Target, the small ribosomal subunit protein uS8c from Tetradesmus obliquus: MVNDTISDMLTRIRNASMVKKSTVLIPFTKMNQKIAQILEKEGFIQSFFLEEDSKMLVLKFKYRSKKTSNAKTKESCITNLKRISKPGLRIYTNSQDIPRVLGGAGILILSTSVGILTDREARALGVGGEILCSIW
Starting binder, a 118-residue nanobody: QVQLQESGGGLVQPGGSLRLSCIASGRLSSIDIMGWFRQVPGKERTFVSGILLESGTKYYVNSVKGRFTISRDRAKNTVYLQMNSLKPEDTAVYYCAAIDLRRDINYWGQGTQVTVSS

Backbone model:
């Protein structure tokens, strides 16, 4: 039993992205599916689907070309993922104090009274909540 | 520019129902969310319900879950709020909102009064 399924998801994504895999398998939870939906909508992953037989979310990474001094390489559209609020130390914010990630280039994902939202959505709706994680 | 026109407010007894409508016009392609906020005199405008236009995902504040239903008619660019089992604490001016998340702009209607009183 995993005590922090969000941290497990983020670790799996980071590890797979670092070695340039095309996909990553994430154990399904409703929360992890909602996070995947946000990652797809915000352009951090190409797509995802639920594999019903295994109860696994299959996330397809998005990469872009990067030109270096000696060669063309690909780099993940995900640079970093950070767990913010943890079971042993919850982090909350009101709508007026929601931080910005990289001046708005990254996102926060929040659990709010009206649902799971990005920082932009939470500010626009005027709702605060628990800051789950950041992606940039 | 986006323009919003609300209708459907009024006076109703506790337990009654009202249906609010909001017709949107103008440049709607950049709008991510349409929905409803409400304001009681002397207090700030607060979120009630909204719908993500791309996915159809619906949001409700806890105090209205099960009583209010948001919907839209894409062909008419209209968003509705069906308000059932109304309570005196629902009395407020209700504003339609159209939200452009990328530009951080909220467009507002003129507001429509909802009064729930015996």
């Amino acid at each position: 039993m995993v005590n922090d399924t969000i941290s497990d998801m983020l670790t799996r994504i980071r590890n797979a992205s670092m070695v340039k895999k095309s996909t990553v398998l994430i154990p399904f939870t409703k929360m992890n599916q909602k996070i995947a939906q946000i990652l797809e909508k915000e352009g951090f992953i190409q797509s995802f689907f639920l594999e019903e037989d295994s109860k696994m979310l299959v996330l397809k990474f998005k990469y872009r070309s990067k030109k270096t001094s000696n060669a063309k390489t690909k780099e993940s559209c995900i640079t970093n993922l950070k767990r913010i609020s943890k079971p042993g130390l919850r982090i909350y914010t009101n709508s007026q104090d929601i931080p910005r990630v990289l001046g708005g280039a990254g996102i926060l994902i929040l659990s709010t009274s009206v649902g799971i939202l990005t920082d932009r959505e939470a500010r626009a709706l005027g709702v605060g909540g628990e800051i789950l994680c950041s992606i940039w | 520019q986006v323009q919003l026109q609300e209708s459907g407010g009024g006076l109703v007894q506790p337990g009654g129902s009202l249906r609010l409508s909001c017709i949107a016009s103008g440049r709607l392609s950049s709008i991510d969310i349409m929905g409803w906020f409400r304001q009681v005199p002397g207090k700030e405008r607060t979120f009630v319900s909204g719908i993500l236009l791309e996915s159809g995902t619906k949001y409700y504040v806890n105090s209205v879950k099960g009583r209010f239903t948001i919907s839209r008619d894409r062909a008419k660019n209209t968003v509705y709020l069906q308000m059932n089992s109304l309570k005196p604490e629902d009395t407020a001016v209700y504003y339609c909102a159209a939200i452009d998340l990328r530009r951080d702009i909220n467009y507002w209607g003129q507001g429509t009064q909802v009064t729930v009183s015996s």

uS8c is a protein of the small subunit of the chloroplast ribosome. All structures and binding changes described here were predicted by a computational model; none was measured. Residues are numbered sequentially along each chain shown, so the nanobody numbers do not follow an antibody numbering scheme.

The site on the target combines a greasy patch, made by Val114, Leu117, Ala124 and Leu125, with charged residues around it, among them Arg100, Arg120 and Glu121. In the starting design, the binder's framework residues Phe37 and Phe47 covered Leu125, and Phe47 also reached Val114. Tyr59 in CDR2 lay against Val114 and Leu117. In CDR3, Ile99 sat on Ala124, Leu101 on Glu121, and the side chain of Asn106 hydrogen-bonded to the backbone of Ala124.

## Step 1: Tyr59→Met + Leu101→Met

Both mutations put a flexible, unbranched side chain into a contact position: Tyr59 covered the target's Val114 and Leu117, and Leu101 rested on Glu121. The predicted effect was strongly negative, and the best design so far stayed the starting one. The model could not place the variant with confidence, so there are no new contacts to compare. One possible reason is that floppy methionines hold a surface less firmly than the originals.

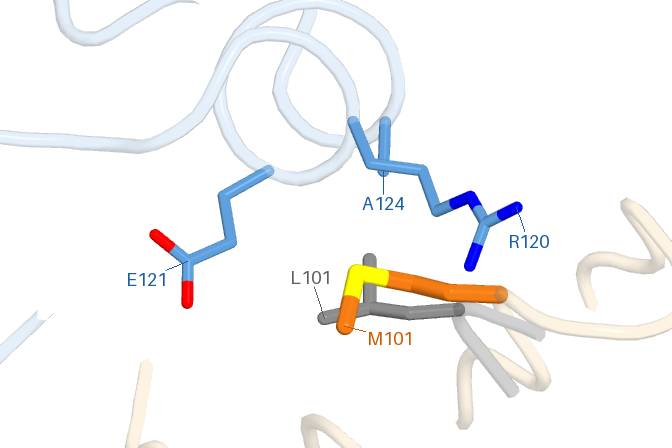
Close-up of Leu101→Met, with the old side chain in gray, the new one in orange and the target's Arg120, Glu121 and Ala124 in blue. Throughout, dashed lines are the polar contacts of just the one model drawn; the description keeps to bonds found in a majority of the models.

## Step 2: Tyr59→Leu + Leu101→Phe + Arg102→Leu + Asp104→Glu

Here the binder's Tyr59 and Leu101 changed again, along with two CDR3 neighbors that made only slight contact: Arg102 near the target's Arg120, and Asp104 near Arg100. Predicted affinity fell, though less steeply than in step 1, and the starting design was kept. Leu59 still covered Val114 and Leu117, Phe101 spread over Arg120, Glu121 and Ala124, and Leu102 stayed at the edge of Arg120. Glu104 formed a salt bridge with Arg100, while the binder's Ile33 and Val61 gained contact with Leu125 and Val114. These contacts do not explain the drop.

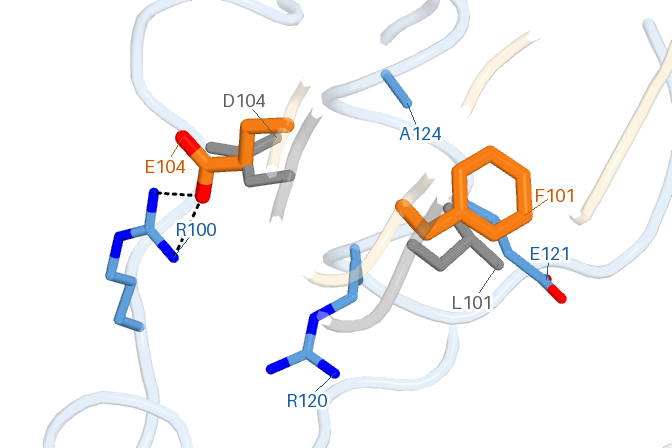
Close-up of Leu101→Phe and Asp104→Glu beside the target's Arg100, Arg120, Glu121 and Ala124.

## Step 3: Tyr59→Met + Ile99→Trp

Tyr59, on Val114 and Leu117, became methionine once more, this time with a large aromatic residue replacing Ile99, which sat on Ala124. The model predicted a large loss of affinity, so the starting design remained the reference. No reliable placement came out. Tryptophan may simply have been too big for the space beside Ala124, but the pair cannot be separated here.

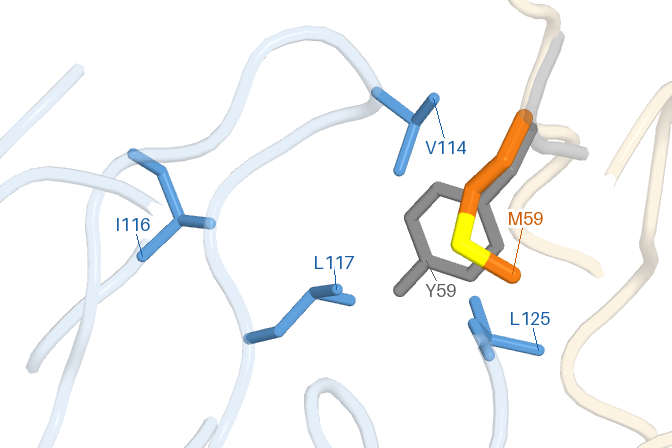
Close-up of Tyr59→Met with the target's Val114, Ile116, Leu117 and Leu125.

## Step 4: Leu101→Asp + Asp104→Glu

The first mutation swapped the greasy Leu101, resting on Glu121, for an acid. The second lengthened the acid at 104, which lay at the margin of Arg100. Predicted affinity fell sharply and neither mutation was carried forward. The binding pose was too uncertain to read contacts from. A likely contributor is charge: Asp101 would bring a negative group toward the target's own negative Glu121.

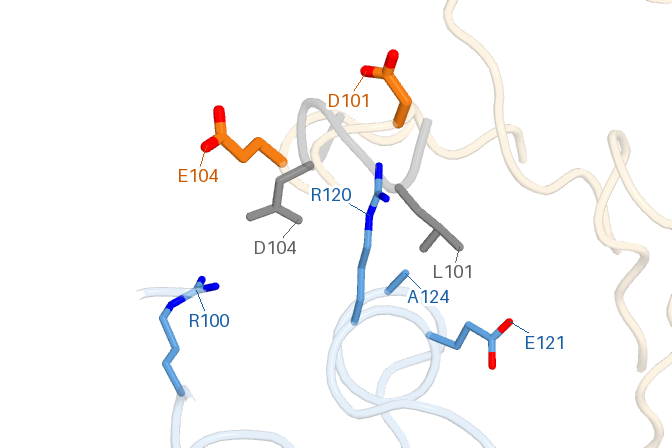
Close-up of Leu101→Asp and Asp104→Glu near the target's Arg100, Arg120, Glu121 and Ala124.

## Step 5: Asn106→Trp

This single mutation replaced a small polar residue, whose side chain hydrogen-bonded to the backbone of Ala124, with the bulkiest side chain available. The predicted effect was strongly negative, and Asn106 was retained. The model gave no trustworthy position for Trp106. Its size probably did not suit a spot that had held a compact polar group.

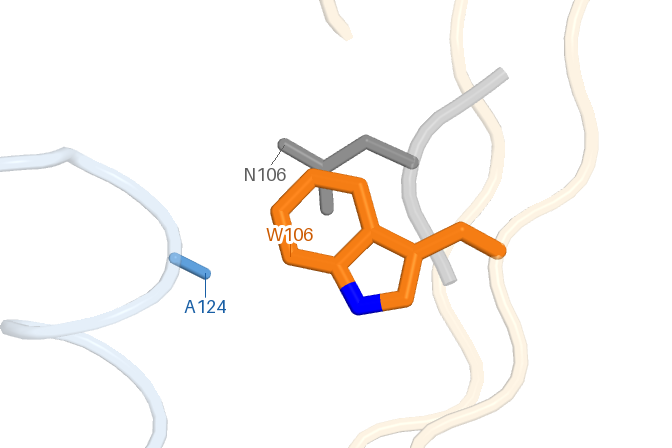
Close-up of Asn106→Trp at the target's Ala124.

## Step 6: Leu52→Ile

Leu52 in CDR2 made only marginal contact with the target's Glu121, and isoleucine is equally greasy and similar in size. Predicted affinity was essentially unchanged, so the starting design stayed in place. Ile52 kept the same slight contact, and the unmutated Asp104 now appeared in a salt bridge with Arg100. So conservative a swap at the margin would be expected to matter little.

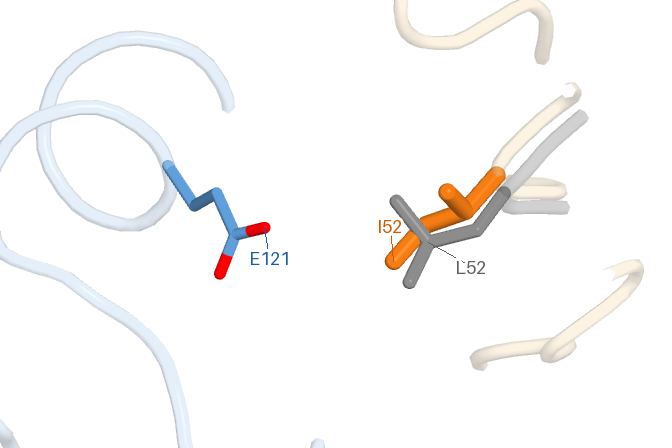
Close-up of Leu52→Ile beside the target's Glu121.

## Step 7: Ile33→Leu + Leu101→Asn

Ile33 in CDR1 lightly touched Glu121 and Leu125, and its mutation was a mild one. The other put a polar amide where Leu101 had rested on Glu121. Predicted affinity dropped by a large margin, leaving the best design so far as it was. Contacts could not be assigned with any certainty. Losing the greasy side chain at 101 may have contributed, though the two mutations were not tested apart.

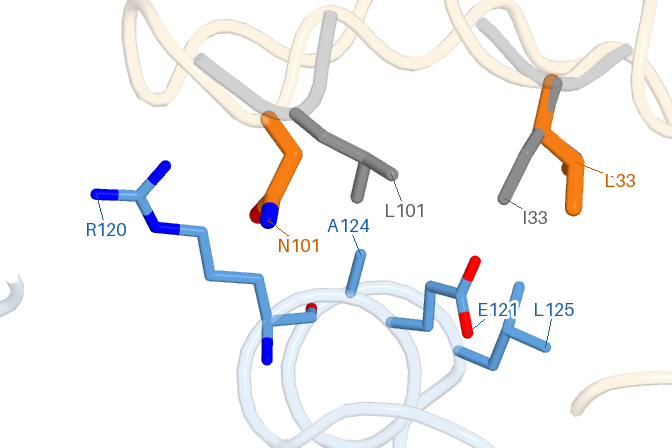
Close-up of Leu101→Asn and Ile33→Leu, laid onto the earlier design's pose, with the target's Arg120, Glu121, Ala124 and Leu125.

## Step 8: Tyr59→Phe + Leu101→Tyr

Phenylalanine keeps the ring of Tyr59, which covered Val114 and Leu117, but drops its hydroxyl. At 101, on Glu121, leucine gave way to a larger aromatic residue. The outcome was a steep predicted loss, and the starting design was still the one to beat. The model did not settle on a pose. Extra bulk at 101 is a plausible problem, but the missing hydroxyl at 59 cannot be excluded.

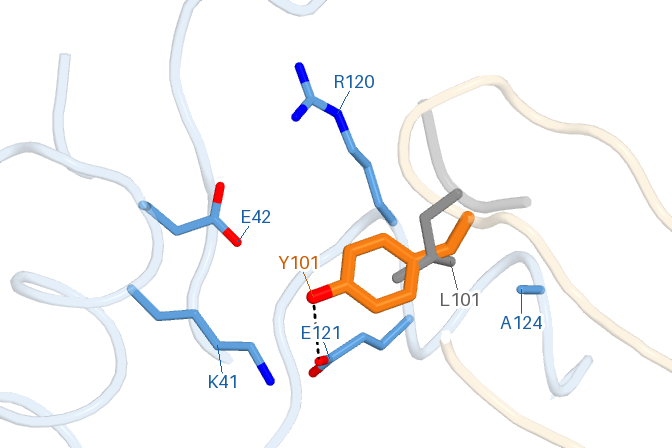
Close-up of Leu101→Tyr with the target's Lys41, Arg120, Glu121 and Ala124 among the residues drawn.

## Step 9: Ile33→Asn + Leu52→Gln + Tyr59→Leu + Leu101→Trp

Four positions changed together. Ile33 and Leu52 had slight contacts, the first with Glu121 and Leu125, the second with Glu121. Tyr59 covered Val114 and Leu117, and Leu101 lay on Glu121. The predicted effect was strongly negative, and none of the four was kept. No pose could be trusted. Polar residues at 33 and 52 and a bulky one at 101 altered the surface's character at several points, so no single cause can be named.

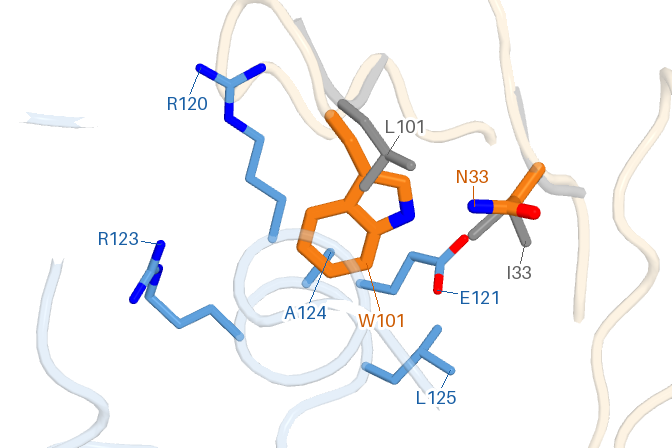
Close-up of Leu101→Trp and Ile33→Asn, laid onto the earlier design's pose, with the target's Arg120, Glu121, Arg123, Ala124 and Leu125.

## Step 10: Leu101→Phe + Asp104→Leu

Phenylalanine returned at 101, on Glu121, while the acid at 104, at the edge of Arg100, became a neutral, greasy leucine. Predicted affinity fell heavily, and the starting design held its place. The variant could not be positioned reliably. Removing a negative charge close to the positive Arg100 is one likely cost.

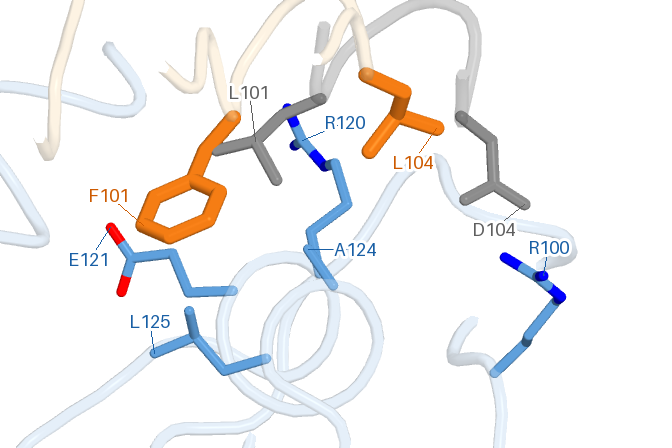
Close-up of Leu101→Phe and Asp104→Leu with the target's Arg100, Arg120, Glu121, Ala124 and Leu125.

## Step 11: Asn106→Lys

Asn106, whose side chain hydrogen-bonded to the backbone of Ala124, was mutated alone to a longer, positively charged residue. Predicted affinity rose, and the variant became the best design so far, so Lys106 was carried forward. The new side chain made the same kind of hydrogen bond to the backbone of Ala124. That shows how lysine could be accepted here, but the listed contacts do not show where the gain came from.

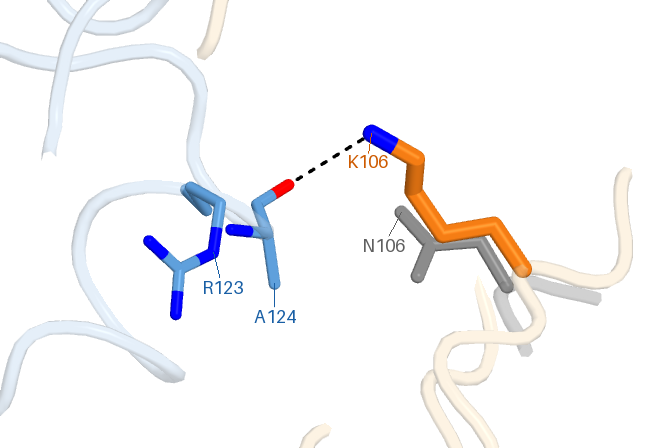
Close-up of Asn106→Lys with the target's Arg123 and Ala124.

## Step 12: Tyr59→Lys + Leu101→Tyr

With Lys106 in place, Tyr59, on Val114 and Leu117, became a lysine, and Leu101, on Glu121, became a tyrosine. The model predicted a large drop, and the step 11 design was retained. Lys59 kept Val114 but lost Leu117, while Tyr101 shifted from Glu121 to Arg120. The reduced cover over the greasy patch probably contributed.

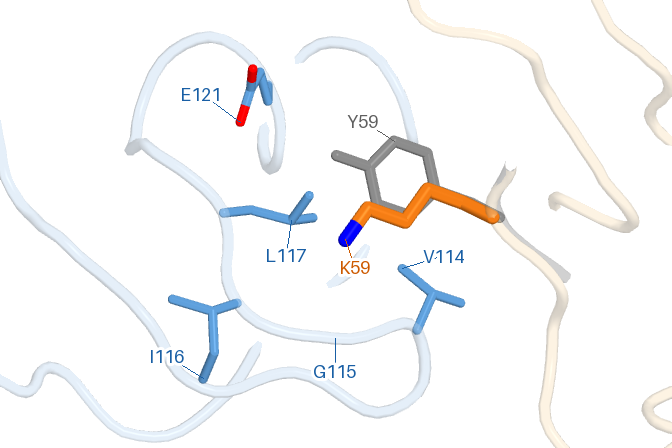
Close-up of Tyr59→Lys with the target's Val114, Gly115, Ile116, Leu117 and Glu121.

## Step 13: Leu101→Ile

This mutation changed the shape of the side chain on Glu121 while keeping its size and greasiness. Even so, predicted affinity fell by a wide margin, and Leu101 stayed. Ile101 touched Arg120 instead of Glu121. Since the two residues are so alike chemically, the position seems sensitive to side-chain shape, not just to greasiness.

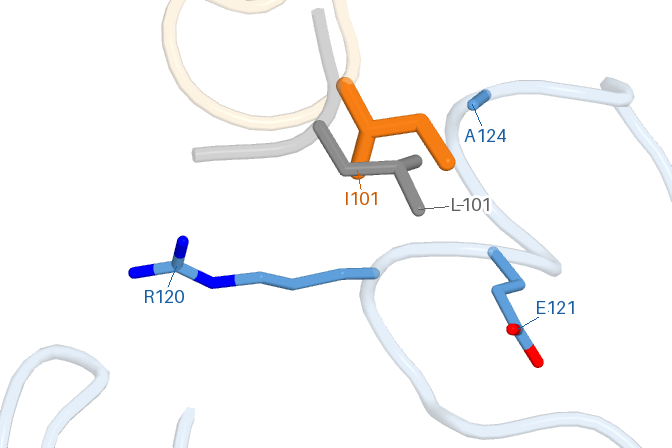
Close-up of Leu101→Ile with the target's Arg120, Glu121 and Ala124.

## Step 14: Ile33→Met + Leu52→Arg + Ile99→Trp + Leu101→Gln

Before the change, Ile33 grazed Leu125, Leu52 lay at the fringe of Lys41 and Glu121, Ile99 sat on Ala124 and Leu101 on Glu121. The predicted effect was strongly negative, and the step 11 design remained the best. No dependable contacts were obtained. The large Trp99 and the polar Gln101 are both plausible causes, but this set cannot tell them apart.

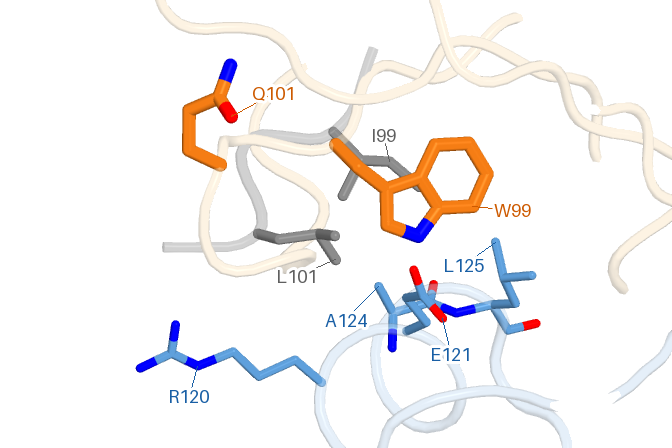
Close-up of Ile99→Trp and Leu101→Gln, laid onto the earlier design's pose, with the target's Arg120, Glu121, Ala124 and Leu125.

## Step 15: Tyr59→Trp + Asp104→Glu

Tyr59, on Val114 and Leu117, was exchanged for a larger aromatic residue, and Asp104, at the margin of Arg100, for a longer acid. Predicted affinity rose, and both mutations joined Lys106 in the new best design so far. Trp59 covered Val114, Leu117, Glu121 and Leu125, while Glu104 made salt bridges with Arg100 and Arg123. Wider greasy contact and better charge pairing both fit the gain, but their shares are unknown.

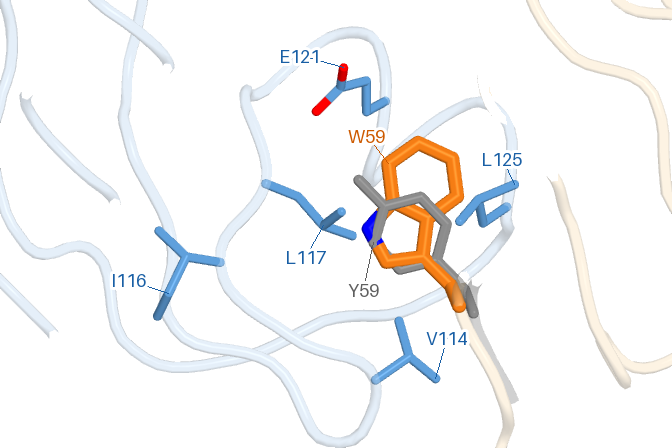
Close-up of Tyr59→Trp with the target's Val114, Ile116, Leu117, Glu121 and Leu125.

## Step 16: Ile99→Trp

Tryptophan was tried at 99 by itself, replacing the isoleucine on Ala124. The result was a severe predicted loss, and Ile99 was kept. Again the model found no convincing placement. With no other mutation present, the loss belongs to this swap, most likely because of the added bulk.

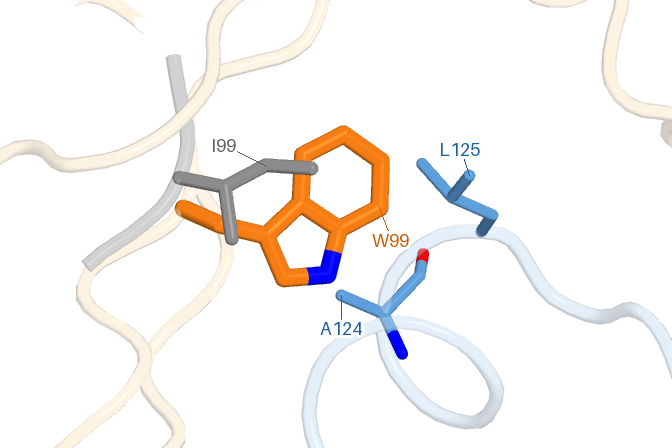
Close-up of Ile99→Trp with the target's Ala124 and Leu125.

## Step 17: Glu54→Asp

Glu54 in CDR2 had no steady contact with the target, and aspartate carries the same charge on a shorter side chain. Predicted affinity hardly moved, so the step 15 design was left unchanged. Asp54 did form a salt bridge with the target's Lys41. An exposed salt bridge often adds little, because both charges give up water to form it.

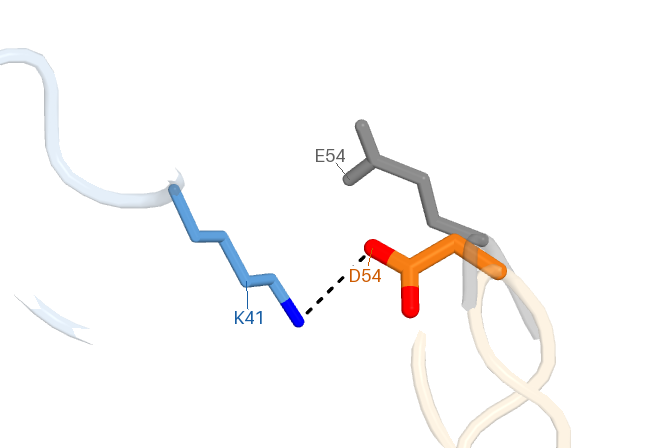
Close-up of Glu54→Asp with the target's Lys41.

## Step 18: Leu52→Arg + Glu54→Asp + Trp59→Arg + Ile99→Ala

Leu52 lay at the fringe of Lys41 and Glu121, Glu54 had no steady partner, Trp59 covered Val114, Leu117, Glu121 and Leu125, and Ile99 sat on Ala124. Predicted affinity rose, and all four mutations were adopted. Arg52 formed a salt bridge with Glu121, despite lying close to the like-charged Lys41, which Asp54 paired with. The side chain of Arg59 hydrogen-bonded to the backbone of Val114 and Ile116 and still covered Val114 and Leu117. Ala99 kept only a trace of contact with Ala124, while Ile33 gained Leu125 and Glu104 gained Arg120. The new polar and charged pairings may outweigh the lost greasy contact, but the gain cannot be assigned to any one mutation.

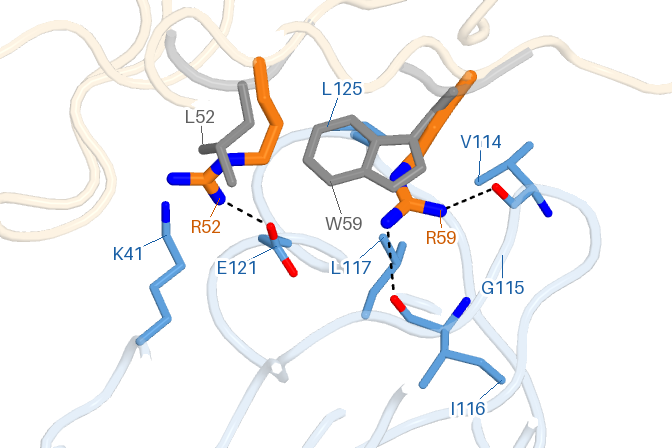
Close-up of Trp59→Arg and Leu52→Arg with the target's Lys41, Val114, Ile116, Leu117, Glu121 and Leu125 among the residues drawn.

## The final design

The step 18 design was the best overall, with a predicted affinity far above that of the starting nanobody.

Final binder: QVQLQESGGGLVQPGGSLRLSCIASGRLSSIDIMGWFRQVPGKERTFVSGIRLDSGTKRYVNSVKGRFTISRDRAKNTVYLQMNSLKPEDTAVYYCAAADLRREIKYWGQGTQVTVSS

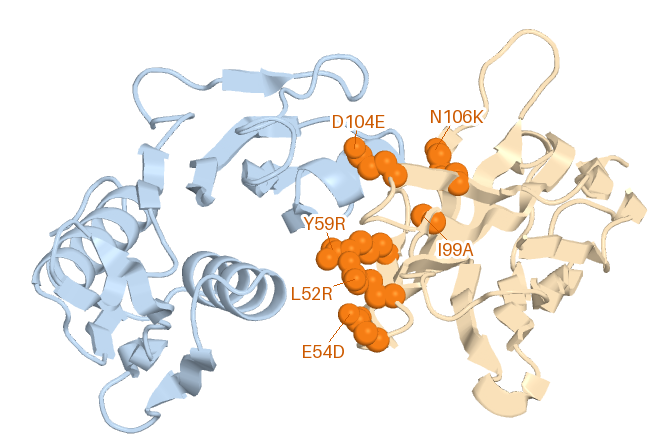
The whole final complex, with the target in pale blue, the binder in pale orange and the side chains that differ from the start as orange spheres.

## What this site wants from a binder

The predictions favor a greasy core with matched charges around it. Phe37 and Phe47, never mutated, cover Leu125, and Phe47 also covers Val114. Ile33 adds to the cover on Leu125; its replacements failed only in company, so keeping it is the cautious choice.

Position 59 should cover Val114 and Leu117. Tryptophan and arginine both appeared in improved designs, and arginine also hydrogen-bonds to the target's backbone. Methionine, leucine, phenylalanine and lysine appeared only in losing sets, so the evidence against each is indirect.

Position 101 favors leucine. No design with a replacement there improved, and isoleucine failed alone. Position 99 should stay small: tryptophan failed alone, while alanine was accepted within a winning set. At 106, lysine helped alone and tryptophan failed alone, which favors a slim side chain able to hydrogen-bond to the backbone of Ala124.

Around the rim, charges should be opposite. An acid at 104 suits Arg100 and Arg123, and glutamate belonged to a winning pair, though it did not rescue weaker combinations. Arg52 can pair with Glu121 and Asp54 with Lys41, but aspartate alone changed little and arginine's own effect was never isolated. The main things to avoid are bulk at 99 and 106 and any casual change at Leu101.